How does an antibody grip a surface that is mostly charged and polar? The site on the UPF0337 protein Atu4724 is largely helical and sets lysines beside aspartates, with few hydrophobic side chains among them. Water solvates such groups well, so a binder must compensate for the water it displaces.

Target sequence: MDWNRVEGNWKQMKGKVKEQWGKLTDDDLDVINGKREQLEGKIQERYGYEKDRTKKDIDDWYGRQGW

Starting antibody Fv: VH: QVQLVESGGGVVRPGRSLRLSCAASGFTFSSYYMNWVRQAPGKGLEWVAYITSRRGVAYYRDSVKGRFTISRDDSKNTLYLQMNSLRTEDTAVYYCAREYTFTGITGYYYTIMDVWGLGTTVTVSS VL: DIVMTQSPLSLSVTPGEPASISCRSSQSLLLSPGENFLDWYLQKPGHSPQLLIYLASNRFSGVPDRFSGSGSGTEYTLKISRVEAEDVGVYYCMQVLQISLTFGQGTKLEIK

Predicted structure:
């Protein structure tokens, strides 16, 4: 996984993230600013998921982006 | 009608500071990302910085990082550019521009600069 | 940063004749099939820039259909099918893929 691809394209990737995690607001996405740890924290906050599930969901999502 | 009006330009010596303002009207300012774009005399356009809506996360071109600060006051519908440690190469007309964001067919966000101000002139010379 | 290179840098055209402006990027602007993150702007003399084309090929609202954009990946073209006097100015391509936005050098279009 190369998270720099997500961070480097964050302006566009926010749309894909919001498509996957619809409870995240545009304000949430701006605070996340492409940082994986911030995305994890916001997903946990909005969805109430456990840390391990959140990490797995992000990894699975990353794998689907067609890099 | 949507309008952006820049002010605060002037003539200053290298090493000094200026603050530019951009007054917005005719739209919900707090909902839009905002940009500064500059143009040196006889030269092309150069993006300087943008700031996100509401939360105010800022991004800068490398040559101005640490010297320039973009900010916004949503209660006043005003965008700012604080320019410190000015250099002769910062001489330009400075435009503010509104970003409009939409979702493309494949789900990526796409942005355009759909509204521009008239510009304010900054001259940095000895 | 993605470097945008325009050619020609200056163009002199007889009214009614076509014009073509090229733009090349130092890396691909294609993020997904059919989505090229490139815009074209026109700056008329004495005016601020105005958007002409977005996503490489879509005309912005109010832009005459004599303007068209094409290209993919690293090479893009703006065409004017019949140049009019009001088309004079400087044309810029701009990549909008990366956070650090970059413009081409500009192409000055003049009437003969």
């Amino acid at each position: 996984m190369d998270w720099n691809r997500v961070e480097g394209n964050w302006k566009q990737m926010k749309g894909k993230v919001k498509e996957q995690w619809g409870k995240l607001t545009d304000d949430d996405l701006d605070v996340i600013n492409g940082k994986r740890e911030q995305l994890e924290g916001k997903i946990q906050e909005r969805y109430g998921y456990e840390k391990d599930r959140t990490k797995k969901d992000i990894d699975d999502w990353y794998g689907r982006q067609g890099w | 009608q949507v309008q952006l009006v820049e002010s605060g330009g002037g003539v200053v010596r290298p090493g000094r500071s200026l603050r530019l303002s951009c007054a917005a009207s005719g739209f919900t300012f707090s909902s839009y990302y905002m940009n500064w774009v500059r143009q040196a005399p006889g030269k092309g356009l150069e993006w300087v910085a943008y700031i996100t809506s509401r939360r105010g996360v800022a991004y800068y071109r490398d040559s101005v990082k640490g010297r320039f600060t973009i900010s916004r006051d949503d209660s006043k519908n005003t965008l700012y550019l604080q320019m410190n440690s000015l250099r002769t190469e910062d001489t330009a007309v400075y435009y503010c521009a509104r970003e409009y964001t939409f979702t493309g067919i494949t789900g990526y966000y796409y942005t355009i600069m759909d509204v521009w101000g008239l510009g304010t002139t900054v001259t940095v010379s000895s | 940063d993605i470097v945008m290179t325009q050619s020609p840098l200056s163009l002199s055209v007889t009214p009614g004749e076509p014009a073509s402006i090229s733009c090349r990027s130092s890396q691909s602007l294609l993020l997904s099939p059919g989505e090229n993150f490139l815009d074209w702007y026109l700056q008329k003399p004495g005016h601020s820039p105005q958007l002409l084309i977005y996503l490489a090929s879509n005309r912005f609202s109010g832009v005459p259909d004599r303007f068209s954009g094409s290209g993919s990946g690293t090479e893009y073209t703006l065409k004017i099918s019949r140049v009019e006097a009001e088309d004079v100015g400087v044309y810029y391509c701009m990549q909008v893929l990366q956070i650090s936005l970059t413009f081409g050098q500009g192409t000055k279009l003049e009437i003969k």

Every structure and outcome here reflects a computational prediction, and none is a laboratory measurement. Binder residues carry HC (heavy chain) or LC (light chain), and unprefixed residues belong to the target. Numbering is sequential along each chain, with no antibody scheme applied. Each mutant is made from and compared with the reference, the best design so far.

Is HC S53K an upgrade on the starting design?

Result: Yes, a predicted upgrade. In CDR-H2, the serine only grazes target D27 and D30. The longer lysine reaches D26, lies against it and forms a salt bridge, so the gain probably comes from matching an acidic patch with positive charge. This mutant becomes the reference.

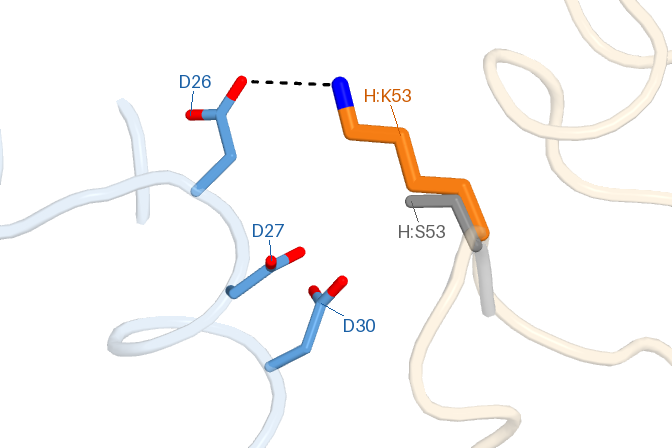
HC S53K is shown near D26, D27 and D30, with the old side chain gray, the new one orange and target residues blue. Each close-up shows one of several predicted models, with close polar atoms joined by dashes; the text follows the consensus of the predictions, so the two can differ.

What effect does HC Y108F + LC L101F have on binding?

Result: A favourable one, as modelled binding improves. In CDR-H3, HC F108 keeps the tyrosine's packing against Q12, M13 and K16, and replaces a hydrogen bond to W67 with packing. In CDR-L3, LC F101 reaches K11, whereas the leucine has no stable contact. LC L31 also gains contact with N9. Either ring could account for the benefit, and both are carried forward.

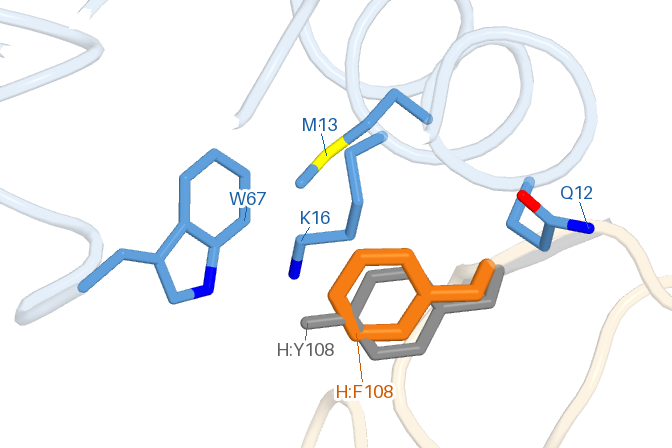
HC Y108F is shown with target Q12, M13, K16 and W67.

Is binding diminished in the LC V96D + LC L97F mutant?

Result: Yes, predicted binding is diminished. Both CDR-L3 positions keep their backbone hydrogen bonds to Q12, and LC F97 adds packing and a backbone hydrogen bond to N9. These contacts do not explain the loss, though an aspartate without a charged partner may be costly. The reference stays.

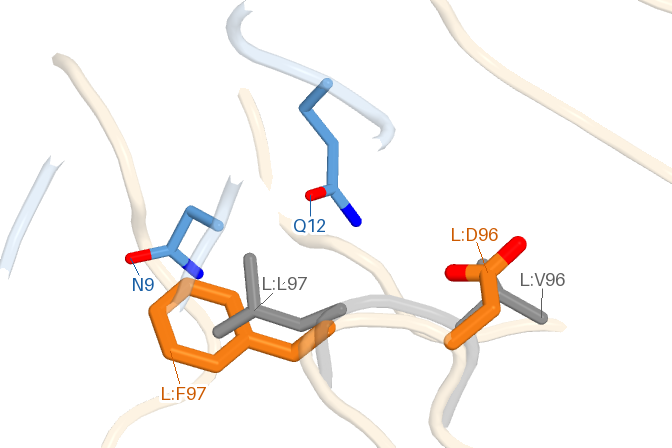
LC V96D + LC L97F appears beside target N9 and Q12.

Does HC K53S + HC R54S give the target a stronger partner than the reference?

Result: No, a far weaker one in the model. The short serines give up the salt bridges from HC K53 to D26 and from HC R54 to D27. Packing also disappears between HC F108 and W67, and between LC L31 and N9. Withdrawing from both aspartates is a likely cause, though each mutation's share is unknown. Neither is kept.

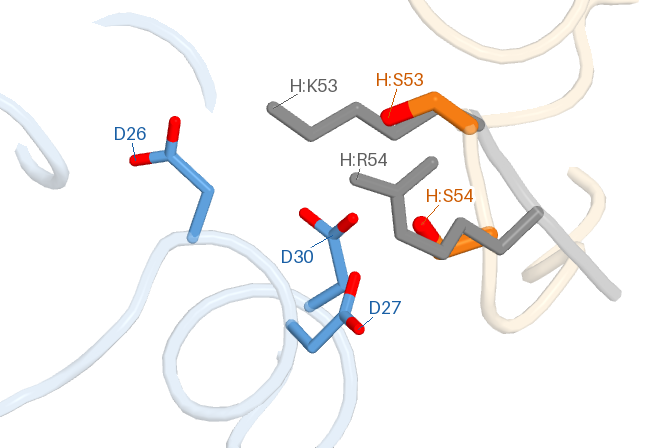
HC K53S + HC R54S is drawn with target D26, D27 and D30.

How does LC F101Y change binding?

Result: It sharply erodes predicted binding. The phenylalanine rests against K11, while the tyrosine only skims K11 and Q12, and the salt bridge from HC R54 to D27 is lost. The sole chemical difference is a hydroxyl, which suggests that the tip of this rigid ring has no room or partner for one. LC F101 stays.

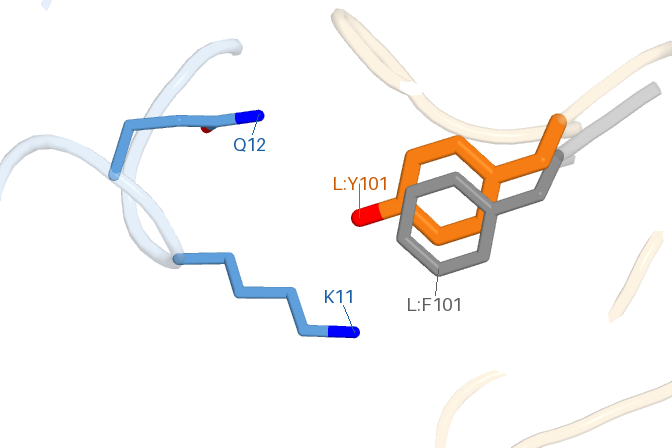
LC F101Y is shown near target K11 and Q12.

Is HC Y50Q an upgrade?

Result: No, a predicted downgrade. The CDR-H2 tyrosine packs against K11. Glutamine hydrogen-bonds to that lysine instead, and HC Y33 loses its own packing there. A lysine has a long hydrocarbon stem beneath its charge, and covering it with a ring may be worth more than the new bond. The reference is unchanged.

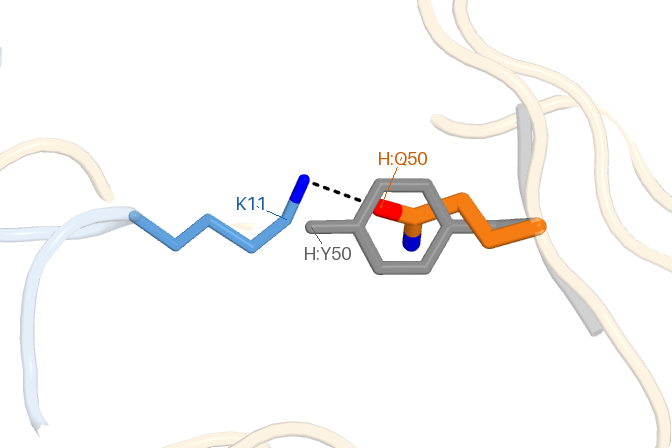
HC Y50Q appears beside target K11.

How would you characterise the effect of HC Y50H + HC F108A?

Result: Strongly unfavourable, with computed binding suffering badly. In the reference, HC Y50 lies against K11 and HC F108 spans Q12, M13, K16 and W67. The mutant cannot be placed reliably on the target, so its contacts are unknown. Shrinking both side chains plausibly removes too much packing, and the pair is dropped.

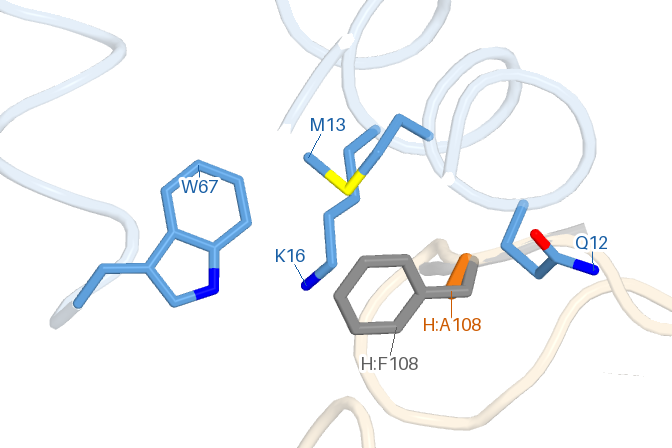
HC F108A is drawn with target Q12, M13, K16 and W67.

Does HC Y33E + HC G104T diminish binding?

Result: No, predicted binding is enhanced. In CDR-H1, the tyrosine packs against K11 and D30 and hydrogen-bonds to K14 and D30. Glutamate forms salt bridges with K11 and K14, although it sits near the like charge of D30. Hydrogen bonds also appear from HC T52 to D30 and from HC Y109 to D26. HC position 104 has no stable target contact before or after, so charge pairing is the visible explanation, but an effect on loop shape cannot be excluded. Both mutations enter the reference.

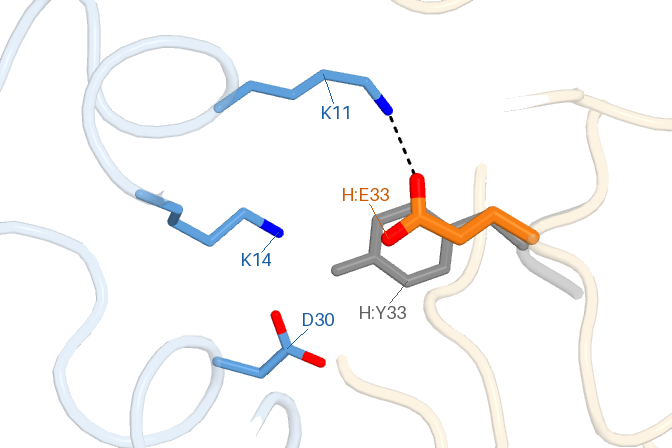
HC Y33E is shown among target K11, K14 and D30.

Would HC F108G + LC L97F make a stronger partner?

Result: No, it is expected to be much weaker. Glycine gives up the ring's broad packing and merely brushes Q12, G15 and K16, while HC Y109 loses its hydrogen bond to D26. New packing from LC F97 against N9 and a hydrogen bond from HC T106 to K16 apparently cannot compensate. The reference holds.

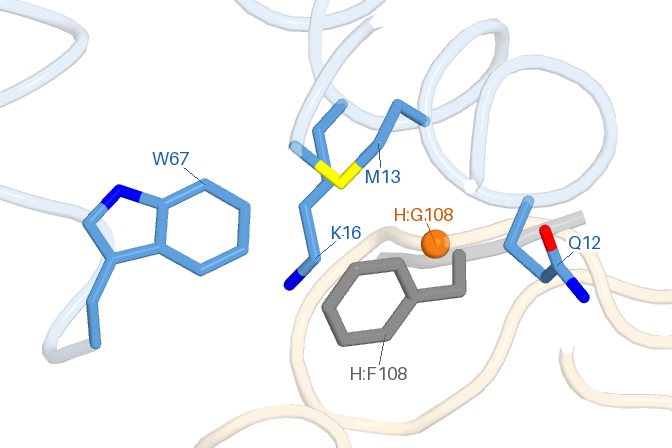
HC F108G appears with target Q12, M13, K16 and W67.

What does HC F108W + LC L97A do to binding?

Result: It erodes modelled binding. Tryptophan meets the same target residues as phenylalanine, so the extra bulk finds no new partner. The backbone hydrogen bond at LC position 97 moves from Q12 to N9, and LC L31 loses contact with N9. Either a poorer ring fit or a shifted light chain could be responsible. Neither mutation is kept.

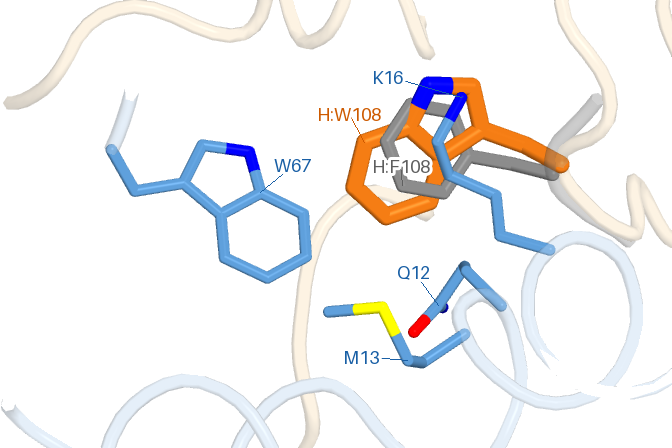
HC F108W is drawn beside target Q12, M13, K16 and W67.

Does HC Y50A + LC F101V count as an upgrade?

Result: No, a large predicted downgrade. Both original rings press against K11, and neither small replacement holds a target contact. The hydrogen bonds from HC T52 to D30 and from HC Y109 to D26 also go, although LC L97 gains packing against N9. Uncovering K11 from both chains probably drives the loss. Both rings stay.

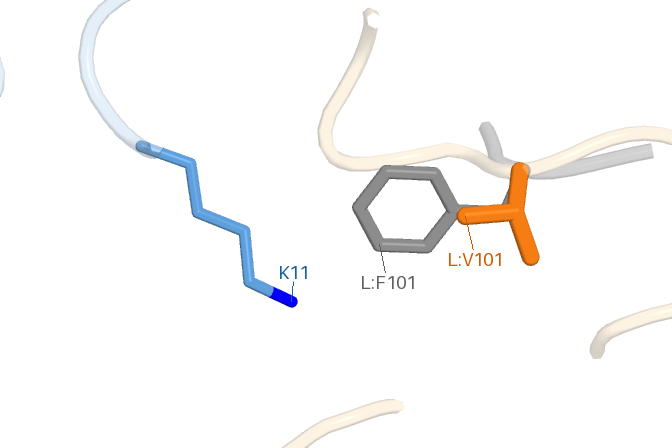
LC F101V is shown next to target K11.

What is the effect of HC T104I + HC F108G?

Result: Very unfavourable for predicted binding. HC position 104 still has no lasting contact, and glycine again forfeits the ring's packing. HC T106 trades its backbone hydrogen bond to K16 for another hydrogen bond there, LC S32 bonds to K16 and LC L31 reaches M13, but HC K53 loses its salt bridge to D26. Both mutants containing HC F108G fare badly, which implicates the missing ring without isolating it. The reference stands.

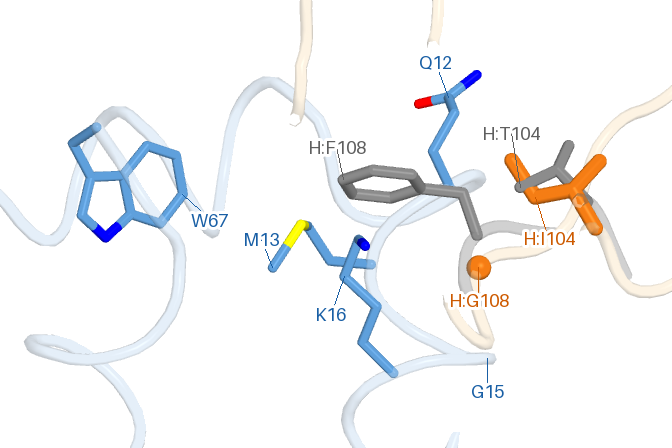
HC T104I + HC F108G appears with target Q12, M13, G15, K16 and W67.

Is binding diminished by HC T106S + HC F108P?

Result: Yes, in the prediction it is. HC S106 lacks the threonine's backbone hydrogen bond to K16. Proline keeps packing against Q12 and K16 but loses M13 and W67. HC Y109 also loses its bond to D26, and LC L31 its packing against Q12. Reduced coverage and a constrained backbone may both contribute, and the mutant is set aside.

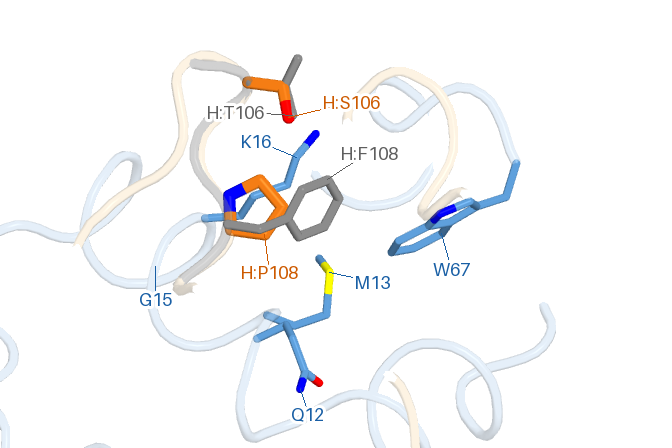
HC T106S + HC F108P is drawn with target Q12, M13, G15, K16 and W67.

Does HC E99Y offer the target a stronger partner?

Result: No, a far weaker one as computed. The CDR-H3 glutamate forms a salt bridge with K11, whereas tyrosine only packs against it, and the bond from HC Y109 to D26 disappears. A lysine already flanked by rings seems to need a countercharge here more than another ring. HC E99 stays.

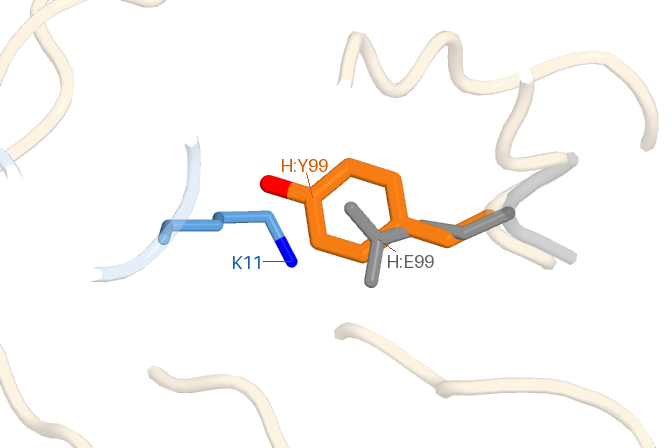
HC E99Y is shown beside target K11.

How does binding respond to HC Y50P + HC E99R?

Result: Predicted binding erodes severely. The reference residues give K11 packing and a salt bridge, but the mutant yields no trustworthy arrangement from which to read contacts. Arginine could repel K11, and proline removes the aromatic ring and could distort the backbone. Neither is carried forward.

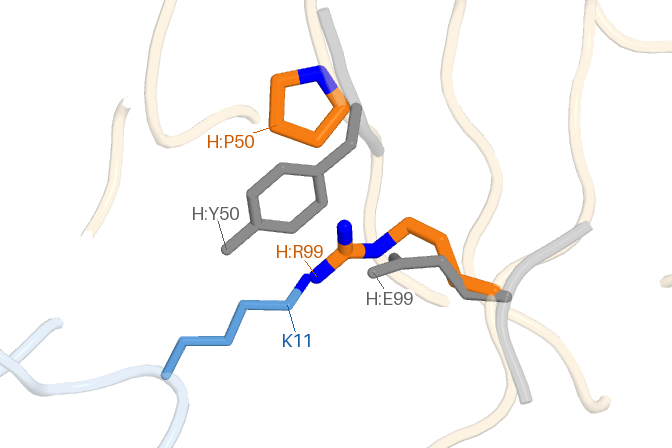
HC Y50P + HC E99R is laid onto the reference's pose near target K11.

Is HC R54H + LC F37Y an upgrade?

Result: Yes, the model rates it an upgrade. Histidine packs against D27 in place of the arginine's salt bridge, so that bridge appears dispensable. In CDR-L1, tyrosine lies against Q12 just as phenylalanine does. The contacts do not explain the gain or assign it to either mutation. Both join the reference.

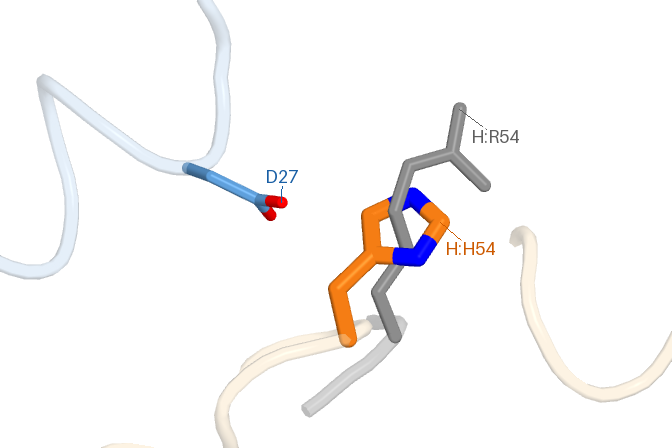
HC R54H appears next to target D27.

How would you describe the effect of LC Y37N + LC F101E?

Result: Neutral, with predicted binding about the same. Asparagine replaces packing against Q12 with a hydrogen bond, and glutamate replaces packing against K11 with a salt bridge. Each polar contact may repay the lost packing, or one mutation may offset the other. The reference is retained.

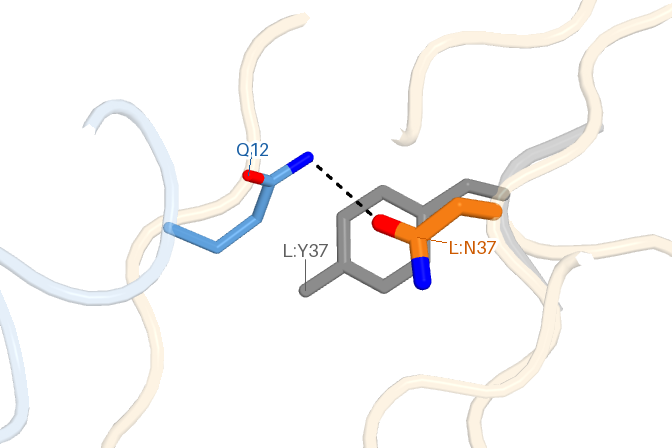
LC Y37N is drawn with target Q12.

The best design overall carries HC Y33E + HC S53K + HC R54H + HC G104T + HC Y108F + LC F37Y + LC L101F. It is predicted to bind far better than the start, and its interface is modelled with confidence.

Final sequence: VH: QVQLVESGGGVVRPGRSLRLSCAASGFTFSSYEMNWVRQAPGKGLEWVAYITKHRGVAYYRDSVKGRFTISRDDSKNTLYLQMNSLRTEDTAVYYCAREYTFTTITGFYYTIMDVWGLGTTVTVSS VL: DIVMTQSPLSLSVTPGEPASISCRSSQSLLLSPGENYLDWYLQKPGHSPQLLIYLASNRFSGVPDRFSGSGSGTEYTLKISRVEAEDVGVYYCMQVLQISFTFGQGTKLEIK

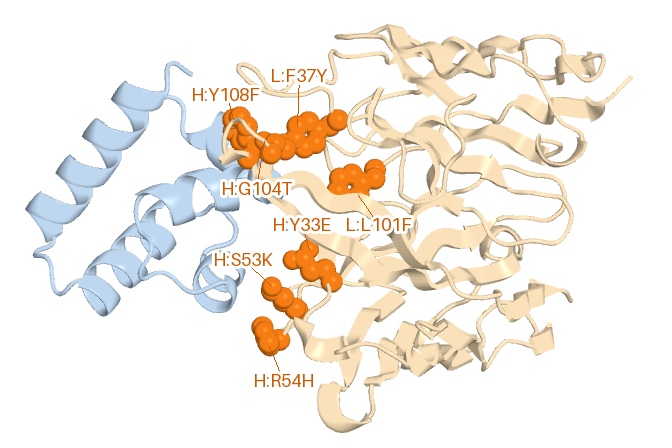
The whole final complex shows the target in pale blue, the binder in pale orange and side chains that differ from the start as orange spheres.

What, then, does this target want from a binder? Around K11, the predictions favour a countercharge from HC E99 together with aromatic cover from HC Y50 and LC F101. Glutamate at LC position 101 is tolerated when paired with LC Y37N. Across Q12, M13, K16 and W67, they favour phenylalanine at HC position 108. Backbone hydrogen bonds run from HC T106 and HC G107 to K16, and from HC Y109, LC V96 and LC L97 to Q12. Nearby, the favoured design pairs HC K53 with D26 and HC E33 with K14, while packing from HC H54 appears to serve at D27.

The predictions argue against replacing the acid at HC position 99, losing the tyrosine at HC position 50, adding a hydroxyl to LC F101, or cutting HC positions 53 and 54 back to serine together. Every mutant that replaces HC F108 or LC L97 also falls behind, though always with a second mutation present. Overall, they favour a binder that pairs the target's charges while keeping well-fitting rings against its lysine stems.